# Minibinder variants against a sarcosine oxidase gamma subunit

The target is a sarcosine oxidase subunit gamma family protein from Alphaproteobacteria.

Target sequence: MANPLYQPDAAEEPVLSLPAISMLKAAPLGRFSFRGRKAAQDAAAKALGFDLPQQPLTAAESSGKAALWLGPDEWLLLAPEDDTEALQAAMTQAIGDAPHALVDISHRQEALIVTGDKAEWLLNSGIPIDLDVSAFPVGMVTRTLFHKAPVMLWRIGDDSFVVEAWGSFMDYVAGLLAEPATELQAA

Starting binder sequence: GLGRFRLLEAIPFDFEPTGFRYVWLAFRSPSGEEFFVARAIPEDADLEEVTEEVIEQVEELVS

Structure prediction before any mutation:
């Protein structure tokens, strides 16, 4: 598995561990919210070493970094935690005076890795998107809503998703996911 | 309606990984956060109808 950005945090206990569903907290990452038009995008791509994805709901990954399309002229940029300062400096220098916003959100975001044959069912309890793999394939990513919390949702495998939110929302998100999951133990 | 949630835009597009047509709807929450709903749609779908359906779904979720 090359360049796996979202890894379970070994220092954290699983939020949920059932045969049908696993929910694990992800380890820290470098995270940037990036907004910009063509000139800033081209400069950002040079600093990252790969082009920003232009098709809606897609991601690009290379050399331990990723860029996730979140909207017109907006991306989530991901890097290993230890590379955060170097990437910020490289991006800032490359973009220069081109209009843009680059915000380090590494410490404001937390993520869950939700895996299992009931992951789609569980996530659809609070997400207003059809998550069947035919409509939400591996690699598809969006910033959406889980109940009242904004989340980034990324399908990273046939039965596996990343759910990322502001840290202040994570207990809410995890708690509301754990509630329906109790029904899976009754079998 | 949406209450204090606002629909900002609705953009149809063809999504290569599935081969389906989608509409991407952008919303803003009362606290100012943006979130999105992407929905696969028939090629001849009425975008206004789909938008209203998504709005209703979001309303039920956040009520």
């Amino acid at each position: 598995m090359a360049n796996p950005l979202y890894q379970p945090d070994a220092a954290e206990e699983p939020v949920l561990s059932l045969p049908a569903i696993s929910m694990l907290k992800a380890a820290p990452l470098g995270r940037f919210s990036f907004r910009g038009r063509k000139a800033a995008q081209d400069a950002a791509a040079k600093a990252l070493g790969f082009d920003l994805p232009q098709q809606p709901l897609t991601a690009a990954e290379s050399s331990g970094k990723a860029a996730l399309w979140l909207g017109p002229d907006e991306w989530l940029l991901l890097a290993p935690e230890d590379d955060t300062e170097a990437l910020q400096a490289a991006m800032t220098q490359a973009i220069g005076d081109a209009p843009h916003a680059l915000v380090d959100i590494s410490h404001r975001q937390e993520a869950l890795i939700v895996t299992g044959d009931k992951a789609e069912w569980l996530l659809n309890s609070g997400i207003p998107i059809d998550l069947d793999v035919s409509a939400f394939p591996v690699g598809m990513v969006t910033r959406t809503l889980f109940h009242k919390a904004p989340v980034m949702l990324w399908r990273i495998g046939d039965d596996s998703f990343v759910v990322e939110a502001w840290g202040s929302f994570m207990d809410y998100v995890a708690g509301l996911l754990a509630e329906p999951a109790t029904e899976l133990q009754a079998a | 309606g949406l209450g204090r949630f606002r629909l900002l835009e609705a953009i149809p597009f063809d999504f290569e990984p599935t081969g389906f047509r989608y509409v991407w709807l952008a919303f803003r929450s009362p606290s100012g956060e943006e979130f999105f709903v992407a929905r696969a749609i028939p090629e001849d779908a009425d975008l206004e109808e789909v938008t209203e359906e998504v709005i209703e779904q979001v309303e039920e979720l956040v009520s």

All structures here, and the effect of every mutation on binding, come from computational prediction rather than measurement.

## Strand 3 beside target R143

Q: Is the binder mutation F36Y likely to harm binding?

A: No, it is likely beneficial, and this variant becomes the best design so far. Binder F36 lies against target R143 and pairs with its backbone. Y36 loses that pairing but still packs against R143 and hydrogen-bonds to it, so a more polar ring may suit the arginine. Elsewhere, binder Q57 gains a hydrogen bond to the backbone of target P128, while packing against target T144 and P150 is lost.

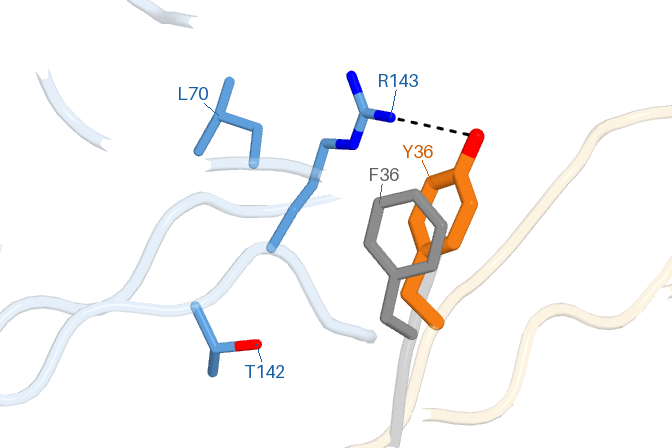
F36Y, with the old side chain in gray, the new one in orange, and target L70, T142 and R143 in blue. Each close-up shows one of several predicted models, with close polar atoms joined by dashes; only those that persist from model to model count as bonds in the text.

Q: Assume Y36E is introduced next. Is binding predicted to drop?

A: No, it is predicted to stay about level, and Y36 is kept. Glutamate forms a salt bridge with target R143. Since tyrosine and glutamate fare alike, offering the arginine a polar partner may matter more than having a ring.

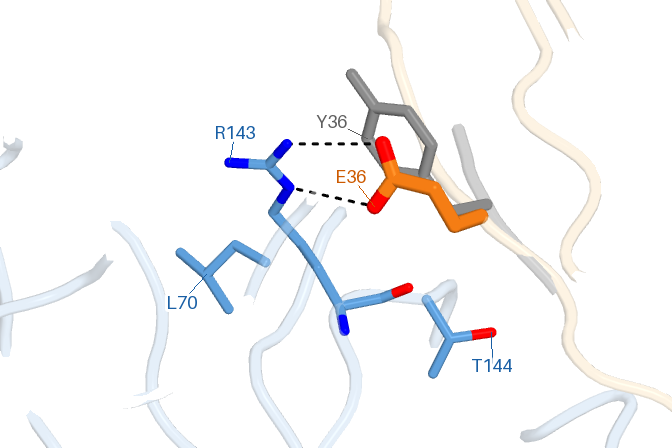
Y36E beside target L70, R143 and T144.

## Strands 1 and 2

Q: Is D14L expected to strengthen binding?

A: No, predicted binding gets much weaker, so D14 stays. Either residue at this strand 1 position hydrogen-bonds to target Q55 through its own backbone, and the contacts do not explain so large a drop.

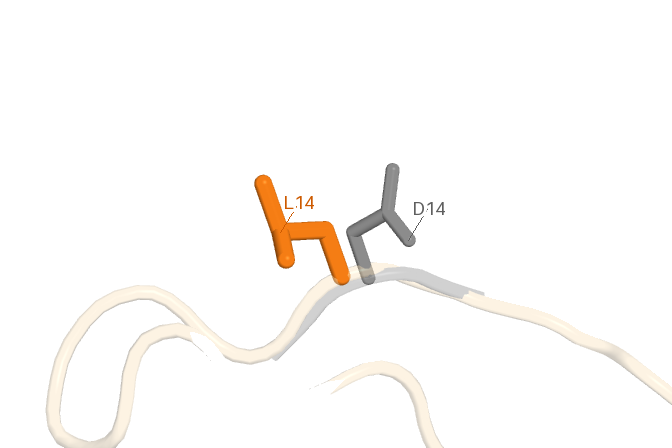
D14L, with no target residue near enough to be drawn.

Q: Is predicted binding increased, decreased or unchanged by F20N?

A: Essentially unchanged, and F20 remains. On strand 2, F20 only grazes target S134, whereas asparagine hydrogen-bonds to that residue's backbone. The new bond brings no evident gain, perhaps because it only replaces bonds to water.

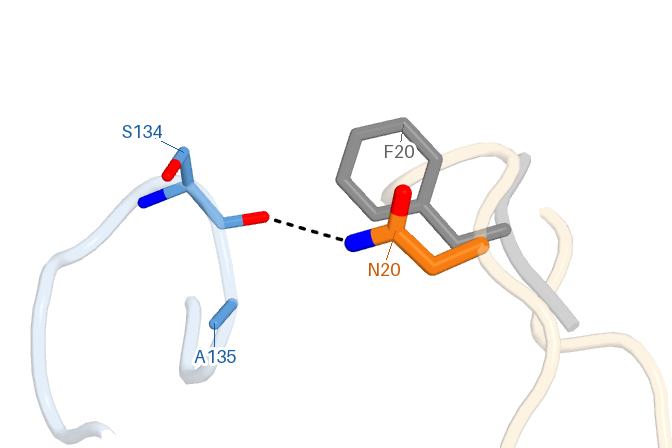
F20N near target S134 and A135.

## The helix and the loop after strand 1

Q: Is V58M likely to harm binding?

A: No, it is likely neutral, and the best design so far keeps V58. This helix valine touches target P128 and L145, while methionine touches only P128. Contacts regained along the binder's strand 3 may offset the loss.

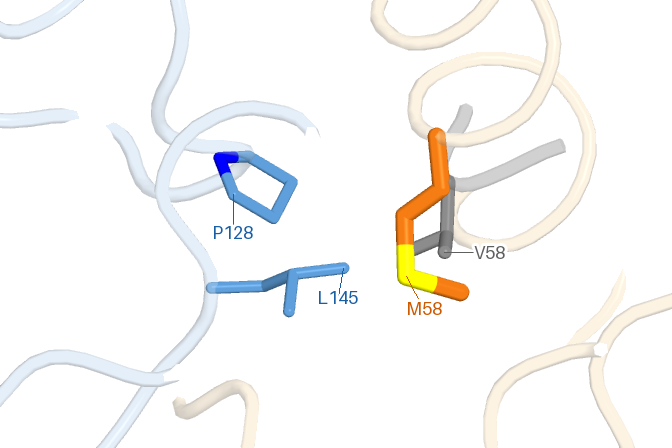
V58M with target P128 and L145.

Q: Suppose L61S is introduced. Is binding predicted to drop?

A: Yes, it is predicted to drop sharply, and the mutation is set aside. Binder L61 rests against target G126, I127 and P128. With serine, the binder cannot be placed reliably on the target, which suggests that a small polar group is a poor substitute for this nonpolar packing.

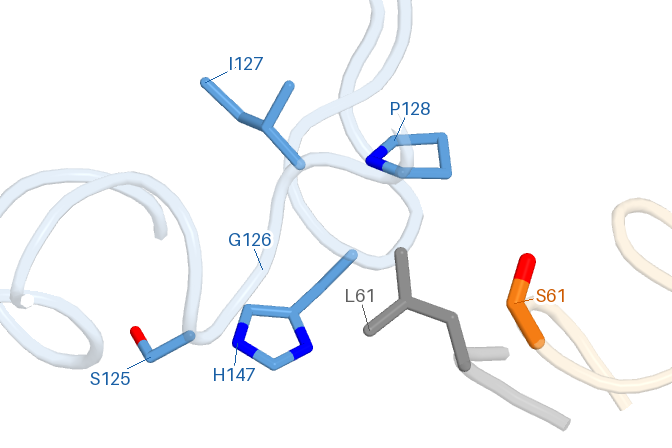
L61S among target G126, I127, P128 and H147.

Q: Does L61A strengthen predicted binding?

A: No, predicted binding is far weaker, and this step is also discarded. Alanine gives up leucine's packing and merely brushes target H147. Being nonpolar is apparently not enough, as the side chain also seems to need reach.

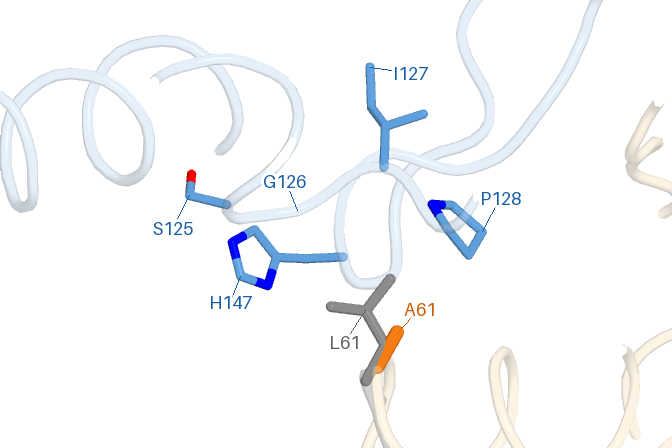
L61A among target G126, I127, P128 and H147.

Q: How would you classify predicted binding after T18L: increased, decreased or unchanged?

A: Greatly decreased, so T18 stays. This loop threonine sits against target P137, and the leucine variant yields no dependable binding arrangement. The loop may need a compact or polar residue, but one substitution cannot separate those ideas.

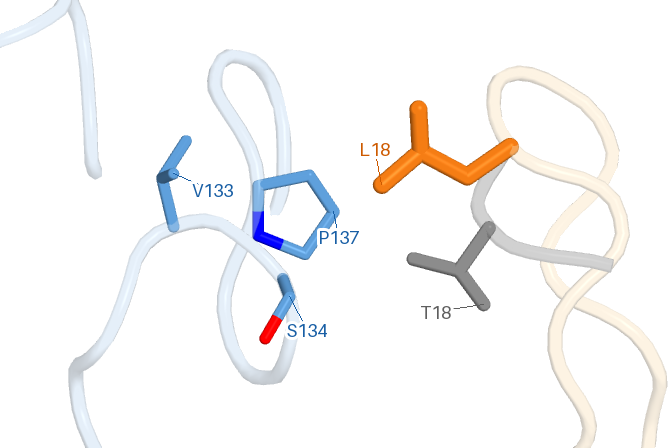
T18L near target V133, S134 and P137.

Q: Is L61M likely to be harmful to binding?

A: No, it is likely beneficial, and it joins F36Y in the best design so far. Methionine keeps the contact with target P128 and exchanges G126 and I127 for L145 and H147. Binder F20 also gains target A135, although binder Q57 and V62 lose contacts. Taken with serine and alanine, this suggests that position 61 rewards a long nonpolar chain, with methionine's flexibility perhaps improving the fit.

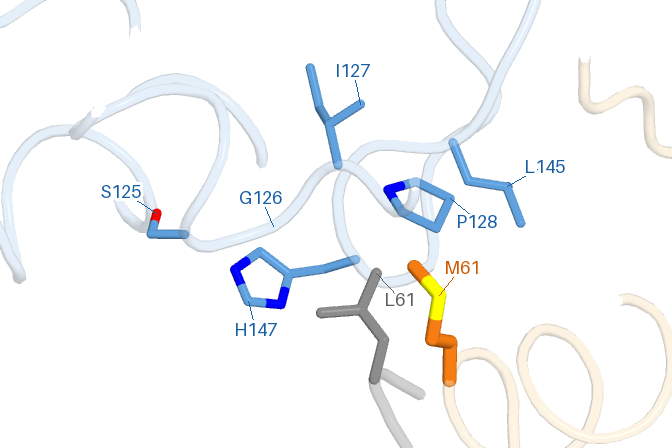
L61M with target G126, I127, P128, L145 and H147.

## The sheet along strands 1 and 3

Q: Assume R39Y is added to F36Y+L61M. Is binding predicted to drop?

A: Yes, a steep drop is predicted, and R39 is retained. This strand 3 arginine hydrogen-bonds to the backbone of target P128. With tyrosine, the binder's placement becomes uncertain, possibly because a rigid ring cannot reproduce the bond made by a long, flexible donor.

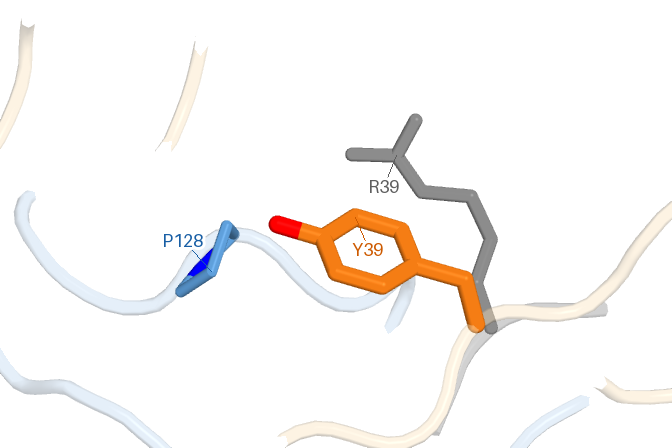
R39Y beside target P128.

Q: Is F13V expected to strengthen binding?

A: No, modelled binding gets far weaker, so F13 stays. Its ring on strand 1 covers target P56 and L57, whereas valine reaches only P56. Binder T18 and F20 also lose target A135, and binder M61 loses target L145, so the smaller residue may alter how the whole binder sits.

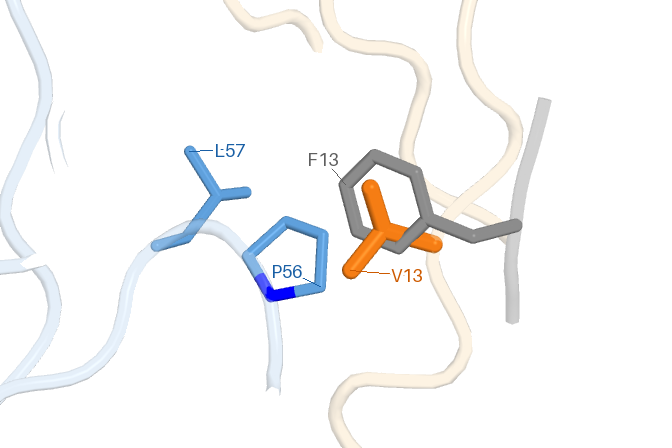
F13V beside target P56 and L57.

Q: Does F35Y leave predicted binding increased, decreased or unchanged?

A: Increased, making F35Y+F36Y+L61M the best design so far. At this strand 3 position, both rings lie against target L145. Tyrosine preserves the aromatic surface and adds a hydroxyl, but no change in contacts accounts for the gain.

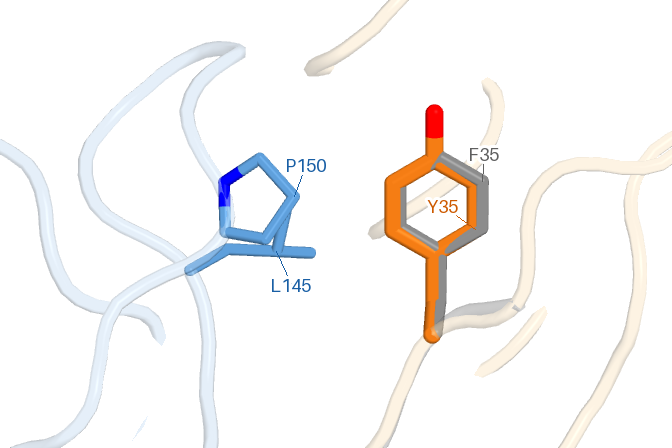
F35Y with target L145 and P150.

Q: Is F15K likely to harm binding?

A: Yes, it is likely harmful, and F15 is kept. The strand 1 phenylalanine nestles among target L57, T58, P137 and M140, while lysine retains only L57 and M140. Its hydrocarbon stem probably replaces just part of the ring's packing on this largely nonpolar patch.

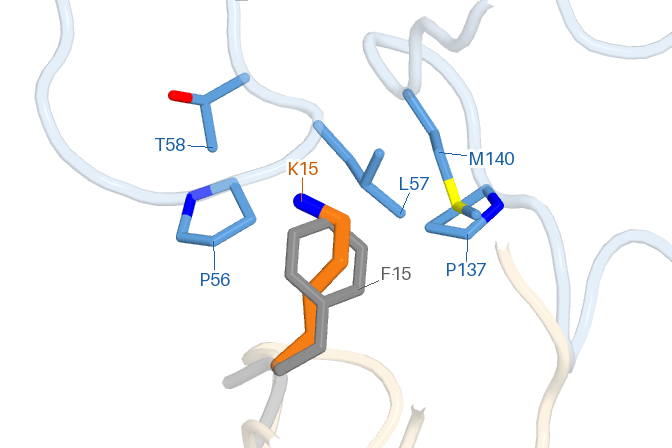
F15K among target L57, T58, P137 and M140.

## The helix near target L145 and K148

Q: Suppose V62W is introduced. Is binding predicted to drop?

A: Yes, it is predicted to drop, so V62 remains. Valine touches target L145, whereas tryptophan leans on target K148 instead. Binder Y35 gains contacts with target K148 and P150, but binder M61 loses target H147. The added contacts apparently do not repay the disturbed helix packing.

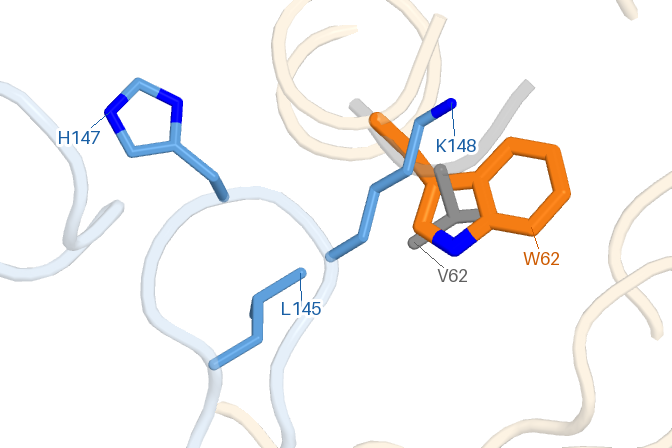
V62W near target L145, H147 and K148.

## The sheet facing target L57 and M140

Q: Does Y22K strengthen predicted binding?

A: No, predicted binding becomes much weaker, and Y22 stays. On strand 2, tyrosine presses against target L57 and hydrogen-bonds to the backbone of target A135. Lysine makes that bond too and touches target M140, but loses L57, while binder T18 loses target A135. The ring therefore seems important, and the added charge may also carry a cost.

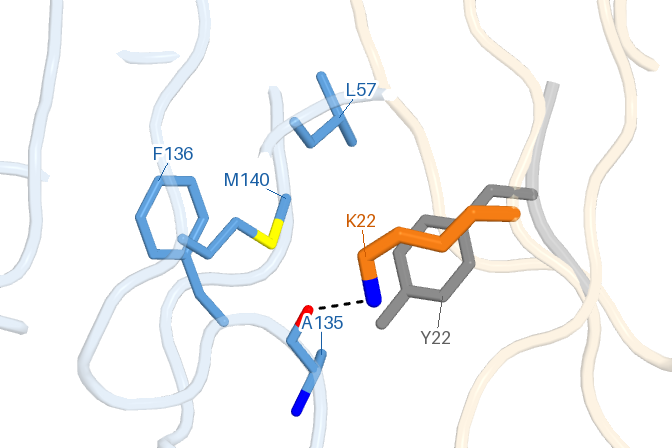
Y22K with target L57, A135, F136 and M140.

Q: How would you classify predicted binding after F15E: increased, decreased or unchanged?

A: Greatly decreased, and this step is not carried forward. Where F15 contacts target L57, T58, P137 and M140, glutamate gives no trustworthy model of the complex. It fares worse than lysine, plausibly because its shorter stem offers less packing and holds the charge nearer the nonpolar surface.

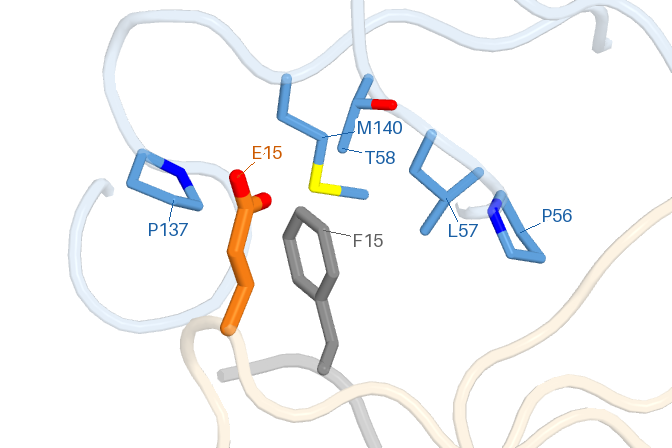
F15E laid onto the earlier design's pose, among target L57, T58, P137 and M140.

## The whole interface

The best design overall is F35Y+F36Y+L61M. It is predicted to bind far better than the starting sequence, and its interface is modelled with confidence.

Final binder sequence: GLGRFRLLEAIPFDFEPTGFRYVWLAFRSPSGEEYYVARAIPEDADLEEVTEEVIEQVEEMVS

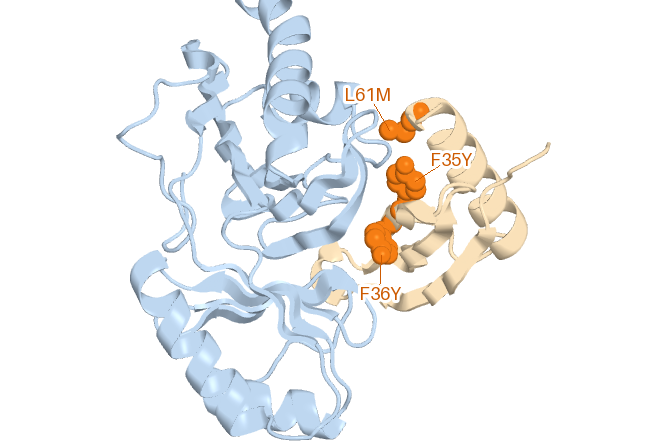
The final complex, with the target in pale blue, the binder in pale orange and the side chains of F35Y+F36Y+L61M as orange spheres.

The predictions favor a binder that covers two largely nonpolar patches. Around target P56, L57, P137 and M140, they favor aromatic rings at binder positions 13, 15 and 22, with threonine at 18. Binder I11, W24 and A38 add packing, though none is varied here. Around target P128, L145 and H147, the predictions favor a long nonpolar side chain at binder position 61, preferably methionine, with tyrosine at 35 and valine rather than tryptophan at 62.

Among polar features, the predictions favor tyrosine or glutamate at binder position 36 facing target R143, although Y36 shows only packing there in the final model. They also favor keeping binder R39 and, for reasons the contacts leave unclear, D14. Binder positions 20 and 58 each tolerate the one alternative tried.

The changes they disfavor in the binder are smaller side chains at 13 or 61, charged replacements for the rings at 15 or 22, leucine at 14 or 18, and bulky rings at 39 or 62.